The binder covers a mixed surface on its target, a DUF2188 domain-containing protein: one side of a helix, the neighbouring strands with their hydrophobic side chains, and loops bearing acidic residues. The binder is a nanobody, with three variable loops (CDR1 to CDR3) on a conserved framework. All structures and binding outcomes here are computed predictions, not laboratory measurements.

Target sequence: MKKKLDDVWTVVYKDHDEEPMAFSYYSKTDAEIAKQTIEKSNGTQLVNEKEEVVGHIHLDWVYLIQGRLIKTD

Starting nanobody: QVQLQESGGGLVQAGGSLRLSCAASGTPFRIYDMGWYRQAPGKEREFVATISSGGSTNYADSVKGRFTISRDNAKNTVYLQMNSLKPEDTAVYYCAVSFPLRPSGSYALYYWGQGTQVTVSS

Computed backbone of the complex, before any changes:
């Protein structure tokens, strides 16, 4: 199977009581904005659609890494 | 500090159309999920439509086929085209910006708009 390689920029983070999560972007600029957004959310409240507090964000770490997206035929 | 400004609400007869807009400022829009919610008097706020940062859309069953959500990232704006309006669509419509910070289905709704009134008369 022939590989296709696309560069991606992945923001990986850990909200303290949750499993790690990641978002990947083709644009480094978009990934940088996402990382800043996630960092600014630290210590903020999570709300539901009724504006009731359902939790808080407590970030252990946030990283931006370069990766490859391999698209298989 | 995202600021959300809704517009386009008003009074319309049943069968009519309205287009709601929500302009966001304070950060580039393209990385966020956007949505519309509504609240009728005496009822709980309910989901209407969402559009992901990647452009994927989802709709409440009650509006499928009649409402269309779209986004213009250059203008930091999300739209809700509402066609074939019914009196039961009468509500305050709220724009929301989110980033899904938790895999558990709980979400960060970073900001809500102030709401725009839509009234559909019979």
């Amino acid at each position: 199977m022939k590989k296709k390689l696309d560069d991606v920029w992945t923001v990986v983070y850990k909200d303290h009581d949750e499993e790690p999560m990641a978002f990947s972007y083709y644009s480094k600029t978009d990934a940088e904005i996402a990382k800043q957004t996630i960092e600014k959310s630290n210590g903020t409240q999570l709300v539901n659609e009724k504006e009731e507090v359902v939790g808080h964000i407590h970030l252990d770490w946030v990283y931006l890494i370069q990766g490859r997206l391999i698209k298989t035929d | 500090q995202v600021q959300l400004q809704e517009s386009g609400g008003g009074l319309v007869q049943a069968g009519g159309s309205l287009r709601l807009s929500c302009a966001a400022s304070g950060t580039p829009f393209r990385i966020y999920d956007m949505g519309w919610y509504r609240q009728a008097p005496g009822k709980e706020r309910e989901f209407v439509a969402t559009i992901s940062s990647g452009g994927s859309t989802n709709y409440a069953d009650s509006v499928k086929g009649r409402f269309t959500i779209s986004r213009d990232n250059a203008k930091n704006t999300v739209y809700l085209q509402m066609n074939s309006l019914k009196p039961e669509d009468t509500a305050v419509y709220y724009c929301a910006v989110s980033f899904p910070l938790r895999p558990s289905g709980s979400y960060a709704l970073y900001y809500w708009g102030q709401g725009t009134q839509v009234t559909v008369s019979s």

Residues are numbered sequentially along each chain, not by an antibody scheme. At the start, CDR1 lies against the helix, CDR3 spans helix and strands, and the framework meets the target's Glu49 and Glu51. Each design mutates the working design, meaning the best so far.

## Design 1: Positions 32 and 101

Problem: What does Y32Q + L101Y, in CDR1 and CDR3, do?

Solution: It comes out far behind in the prediction, with no reliable binding pose. Binder Tyr32 normally hydrogen-bonds to target Thr37, while Leu101 nestles against target Ile38 and Ile57. Glutamine removes a packing ring and tyrosine may crowd a hydrophobic site, so either could be responsible.

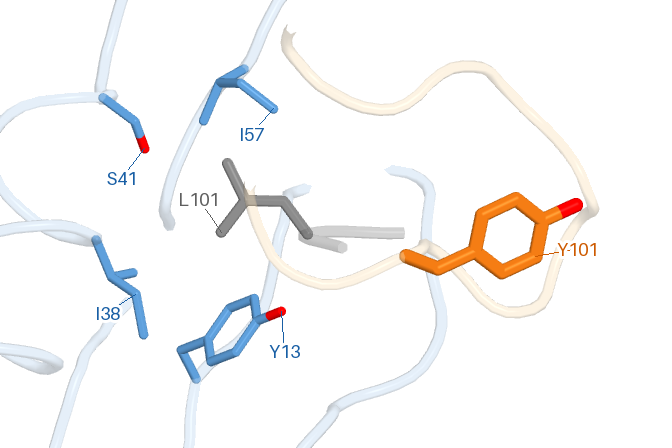
L101Y laid onto the earlier pose, with the old side chain gray, the new one orange, and target Tyr13, Ile38, Ser41 and Ile57 blue. Each close-up shows one of several predicted models, with close polar atoms joined by dashes; the discussion ignores those that don't recur across predictions.

## Design 2: Position 103

Problem: How does P103I fare in CDR3?

Solution: The mutation is predicted to be harmful. Binder Pro103 rests on target Met21, whereas the isoleucine variant cannot be placed with confidence. Isoleucine is also hydrophobic, but its branching next to the backbone may suit this loop poorly.

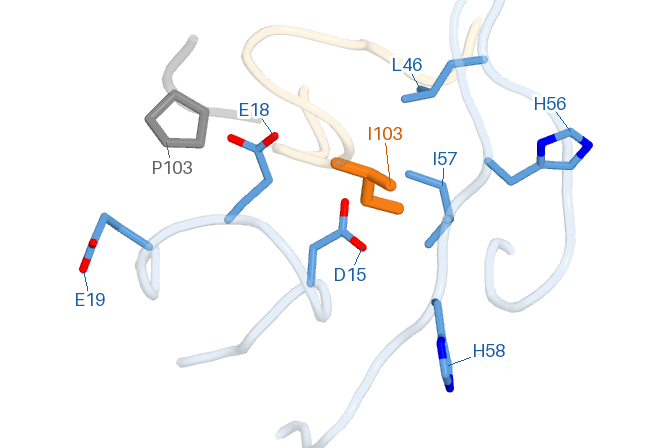
P103I laid onto the earlier pose, with target residues including Asp15, Glu18, Leu46 and His56.

## Design 3: Positions 30 and 101

Problem: What happens with R30N + L101Y?

Solution: This pair falls behind in the prediction, and its pose is uncertain. Neutral asparagine cannot reproduce the salt bridge from CDR1's Arg30 to target Asp30. Tyrosine at binder position 101 is again a suspect, though not tested alone.

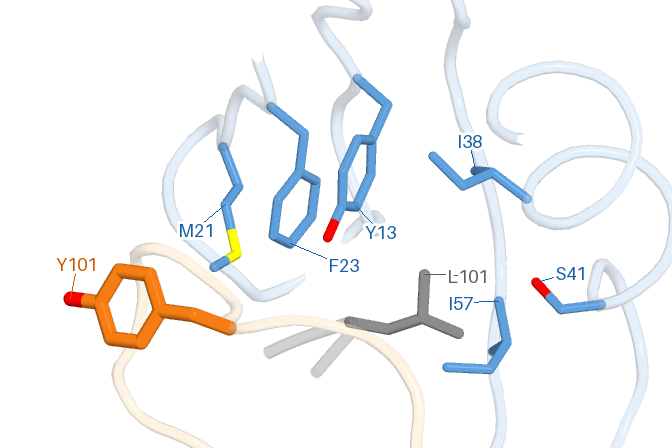
L101Y overlaid on the earlier pose, among target residues including Tyr13, Phe23, Ile38 and Ile57.

## Design 4: Positions 98 and 106

Problem: What comes of replacing two CDR3 serines with S98L + S106A?

Solution: The pair comes out ahead in the prediction and becomes the working design. Neither serine had a stable target contact. Leu98 still has none, but Ala106 sets its methyl group against target Leu46, a natural hydrophobic match.

Framework Tyr37 and Phe47 and CDR2's Asn58 also gain contacts with target Glu49, while binder Tyr107 leaves target Asn48. The benefit may reflect better overall seating and cannot be assigned to one mutation.

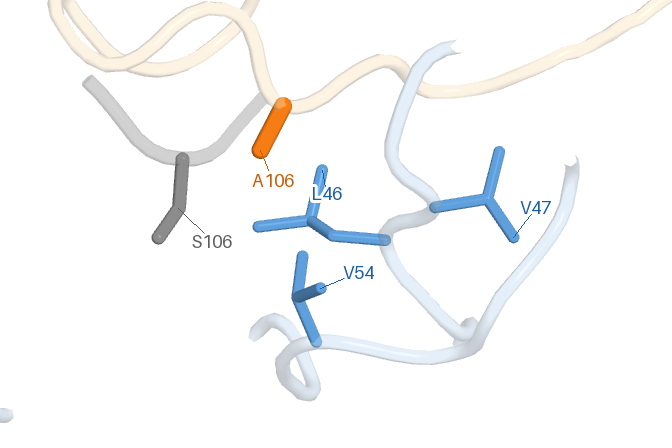
S106A beside target Leu46, Val47 and Val54.

## Design 5: Position 107

Problem: How does CDR3 respond to Y107N?

Solution: The change is predicted to be very harmful, leaving no dependable pose. Binder Tyr107 makes a backbone-to-backbone hydrogen bond with target Val47 and leans on target Glu49. Asparagine has the same backbone atoms, so the ring probably helps hold this segment in place.

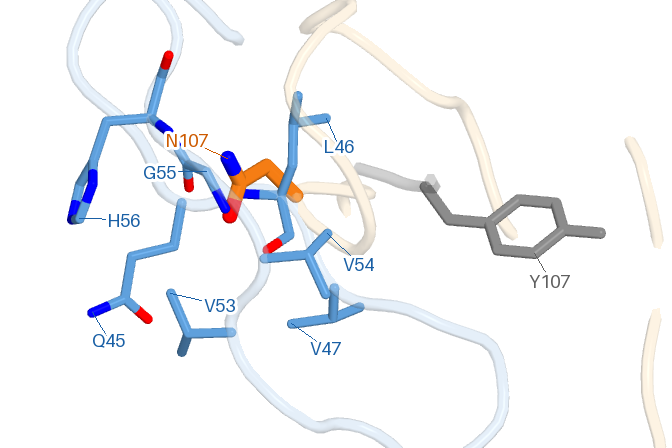
Y107N laid onto the earlier pose, near target Gln45, Leu46, Val47 and Val54.

## Design 6: Positions 99 and 108

Problem: What do two new CDR3 leucines, F99L + A108L, bring?

Solution: They put the design behind in the prediction. Binder Phe99 lies against target Phe23, Thr37 and Ile38, but Leu99 only grazes Thr37. Leu108 gains firmer contact with target Ser41, while framework Tyr37 loses its hold on target Glu49. Lost aromatic packing is one plausible cause.

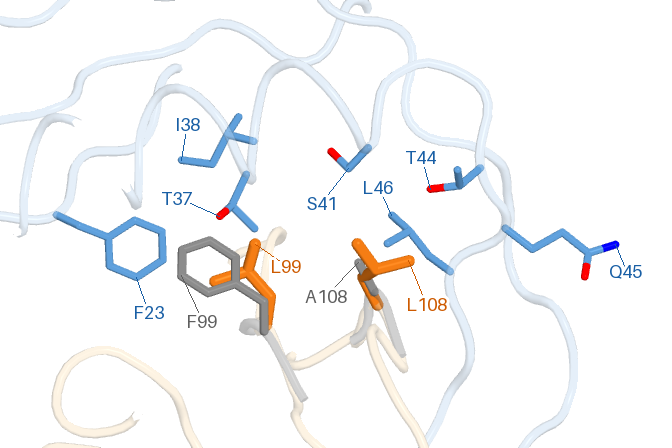
F99L + A108L with target residues including Phe23, Thr37, Ile38 and Ser41.

## Design 7: Positions 102 and 107

Problem: Where does R102F + Y107H, both in CDR3, land?

Solution: It lands far behind in the prediction, without a trustworthy pose. Binder Arg102 forms salt bridges with target Asp15 and Glu18 and hydrogen-bonds to the backbone of target His56. A phenylalanine side chain can do neither, though the smaller ring at 107 may also contribute.

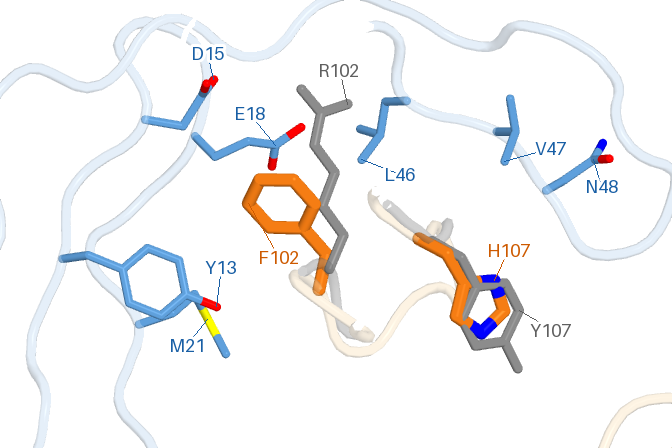
R102F + Y107H with target residues including Asp15, Glu18, Leu46 and Val47.

## Design 8: Positions 31 and 102

Problem: What about I31L + R102H, in CDR1 and CDR3?

Solution: Together they are predicted to be harmful. Binder His102 touches target Glu18, Met21 and Leu46 but lacks arginine's salt bridges, as expected of a shorter, mostly neutral side chain. Binder Leu31 keeps target Tyr25, Asp30 and Ile33 but loses Ala34. Both losses could matter.

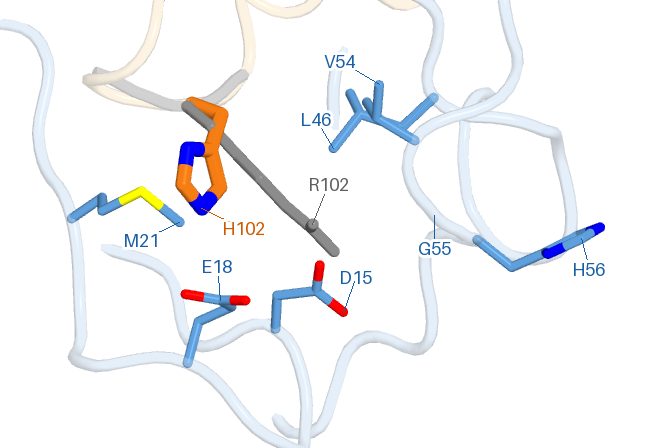
R102H among target Asp15, Glu18, Met21, Leu46 and His56.

## Design 9: Position 30

Problem: What is the effect of R30L in CDR1?

Solution: The variant comes out behind in the prediction and has no well-defined pose. Leucine cannot form the salt bridge from binder Arg30 to target Asp30. With nothing else mutated, this suggests that the acidic spot on the helix prefers a charged partner to a hydrophobic one.

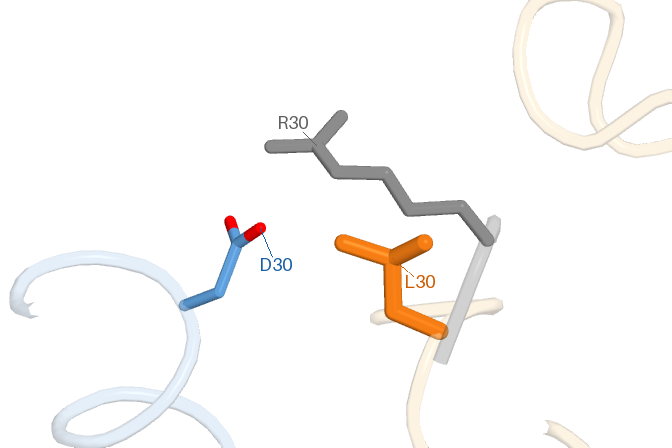
R30L with target Asp30.

## Design 10: Positions 28 and 106

Problem: How does P28T + A106S, in CDR1 and CDR3, compare?

Solution: It is predicted to be harmless, finishing about level, and is not kept. Binder Pro28 sits against target Ile33, whereas Thr28 only brushes Ile33 and Asp30. The restored Ser106 still meets target Leu46, so that contact does not require alanine.

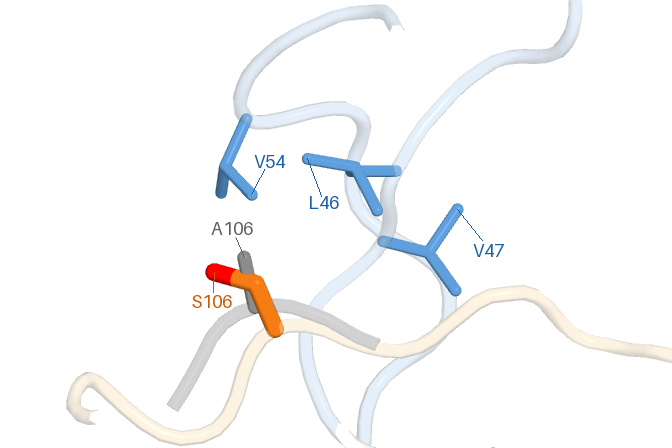
A106S beside target Leu46, Val47 and Val54.

## Design 11: Positions 107 and 110

Problem: What follows from exchanging two CDR3 tyrosines with Y107F + Y110K?

Solution: The prediction is about unchanged, and the working design stays. Binder Phe107 keeps the backbone bond to target Val47 and contacts Asn48 and Glu49, suggesting that the hydroxyl is dispensable. Binder Lys110 retains tyrosine's hydrogen bond to target Ser41 but gives up its contacts with Thr37.

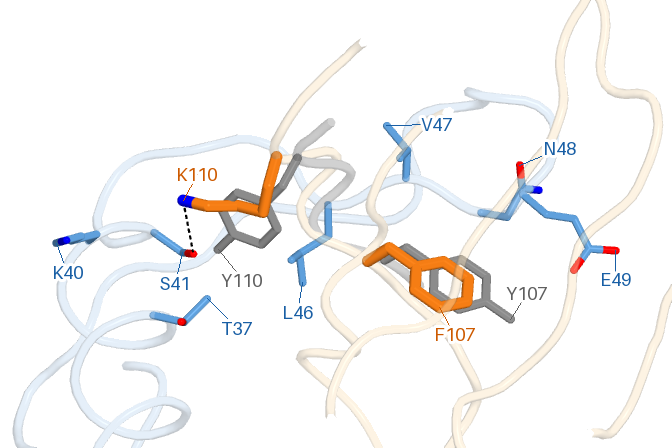
Y107F + Y110K with target Thr37, Ser41, Val47, Asn48 and Glu49.

## Design 12: Positions 30 and 106

Problem: How does R30K + A106V, in CDR1 and CDR3, turn out?

Solution: It trails the working design in the prediction. Binder Lys30 preserves the salt bridge to target Asp30 but not arginine's packing, while Val106 reaches target Val54 as well as Leu46. With contacts both gained and lost, the cause is unclear.

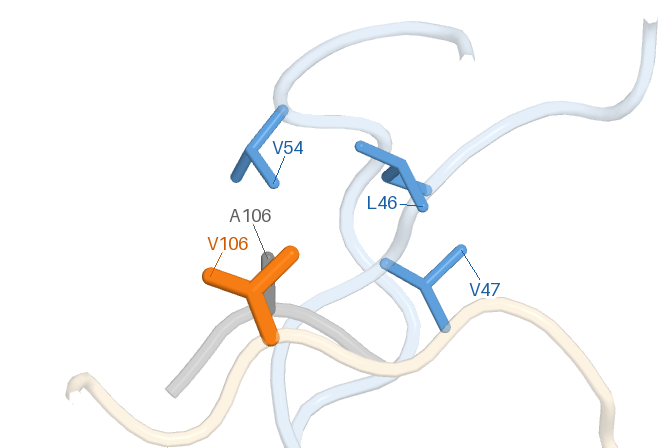
A106V beside target Leu46, Val47 and Val54.

## Design 13: Positions 28 and 103

Problem: What happens when P28T + P103M replaces prolines in CDR1 and CDR3?

Solution: The combination is predicted to be helpful, and both mutations join the working design. Binder Met103 keeps the contact with target Met21, Pro100 newly meets target Phe23, and Thr28 only skims the helix. Unbranched, flexible methionine may fit where isoleucine did not, although its effect is not isolated.

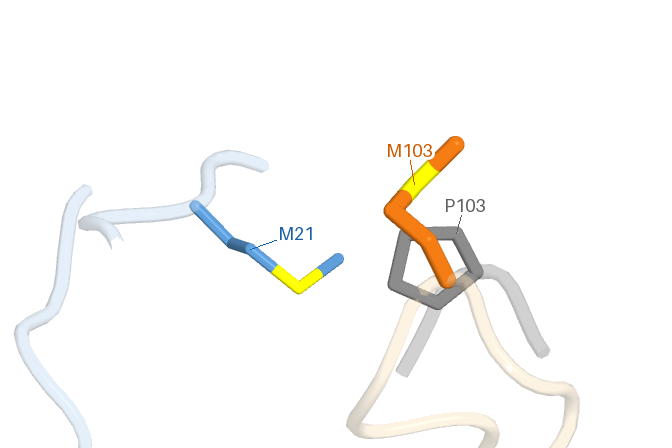
P103M next to target Met21.

## Design 14: Positions 30 and 101

Problem: What results from R30S + L101G, in CDR1 and CDR3?

Solution: The design drops far behind in the prediction. Binder Ser30 loses the salt bridge to target Asp30. Gly101 merely grazes target Glu18, giving up leucine's packing against Tyr13, Ile38, Leu46 and Ile57 and its backbone hydrogen bond to Tyr13. The nanobody shifts, moving its Ile31 to target Phe23 and Thr37, which suggests that one or both original residues act as anchors.

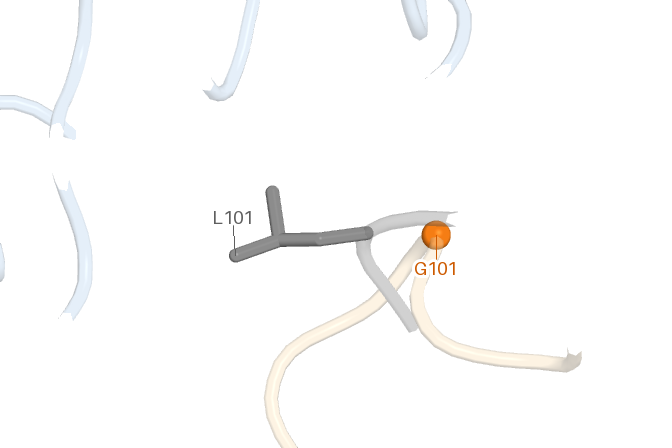
L101G, with the old binder laid onto the new pose and no target residue close enough to draw.

## Design 15: Position 110

Problem: What does Y110L do in CDR3?

Solution: Leucine comes out ahead in the prediction and is carried forward. By this stage, binder Tyr110 no longer holds a stable target contact. Leu110 settles against target Thr37, and framework Phe47 gains contact with target Lys50. A compact hydrophobic side chain may fit more easily against the helix.

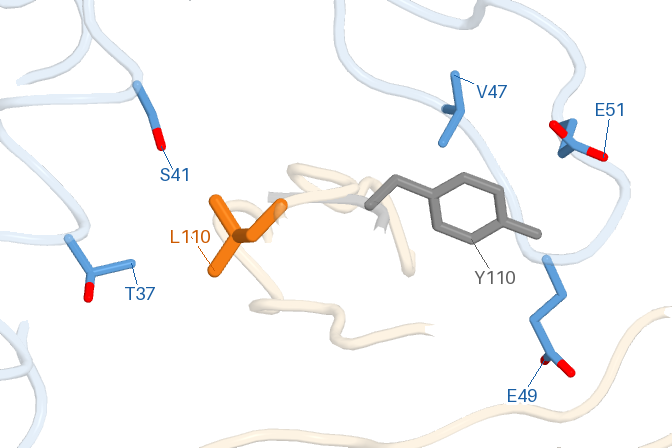
Y110L with target Thr37, Ser41, Val47, Glu49 and Glu51.

## Design 16: Positions 28 and 99

Problem: How does T28F + F99Q, in CDR1 and CDR3, fare?

Solution: The pair is predicted to be strongly harmful. Binder Phe28 gains packing against target Thr29 and Ile33, but Gln99 loses target Phe23 while keeping Thr37 and Ile38. Binder Tyr32 also lets go of target Thr37. As in Design 6, the missing ring at 99 is a likely but unisolated cause.

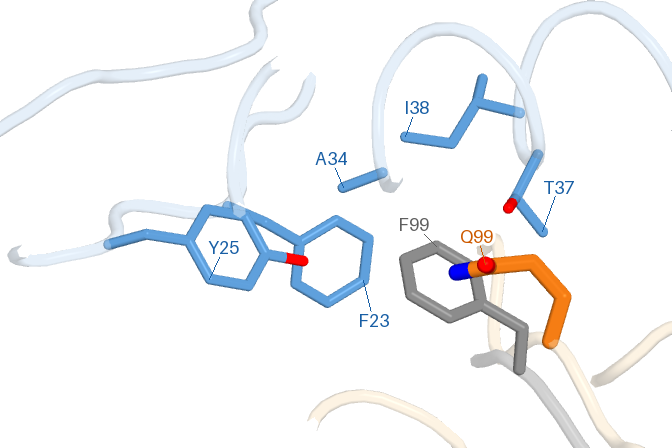
F99Q among target Phe23, Tyr25, Ala34, Thr37 and Ile38.

## Design 17: Position 58

Problem: What is the effect of N58E in CDR2?

Solution: It is predicted to be harmless, with about the same result, and is not adopted. Binder Asn58 hydrogen-bonds to target Glu49, whereas Glu58 makes no lasting contact. That bond appears to contribute little.

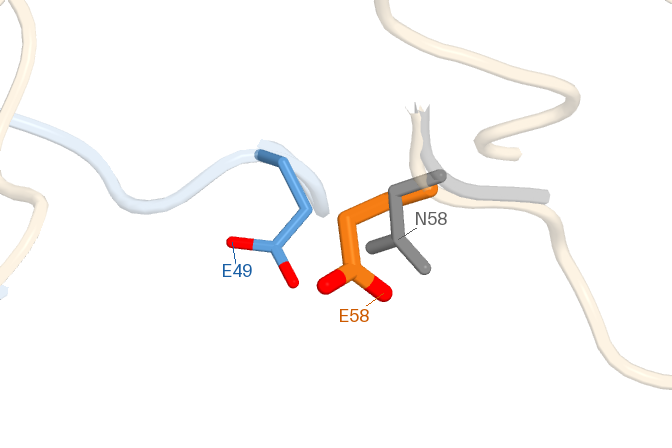
N58E with target Glu49.

## What the target wants

The best design overall is Design 15, carrying P28T + S98L + P103M + S106A + Y110L. It comes out far ahead of the start in the prediction, with a confidently modelled interface.

Final nanobody: QVQLQESGGGLVQAGGSLRLSCAASGTTFRIYDMGWYRQAPGKEREFVATISSGGSTNYADSVKGRFTISRDNAKNTVYLQMNSLKPEDTAVYYCAVLFPLRMSGAYALLYWGQGTQVTVSS

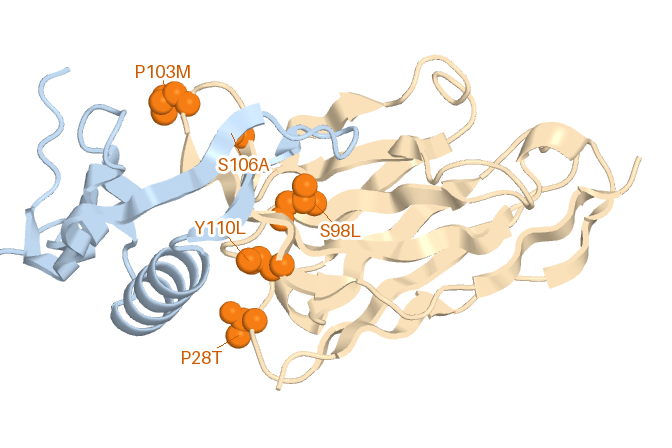
The final complex, with the target pale blue, the binder pale orange and the side chains that differ from the start as orange spheres.

The predictions favor a hydrophobic centre in CDR3: aromatic Phe99 against target Phe23 and the helix, and Leu101 among target Tyr13, Ile38, Leu46 and Ile57. Around it they favor arginines facing acids, with binder Arg30 at target Asp30 and binder Arg102 at target Asp15 and Glu18. The evidence for 99, 101 and 102 comes from paired mutations. Binder position 107 does well with tyrosine or phenylalanine, its backbone bonded to target Val47.

Other binder positions leave room for tuning: methionine at 103, small alanine or serine at 106, and leucine at 110. Binder Ile31 and Tyr32 cover the helix, and the framework holds the target's Glu49 to Glu51 loop. The predictions argue against replacing either arginine, removing the ring at 99 or 107, greatly resizing Leu101, or putting isoleucine at 103.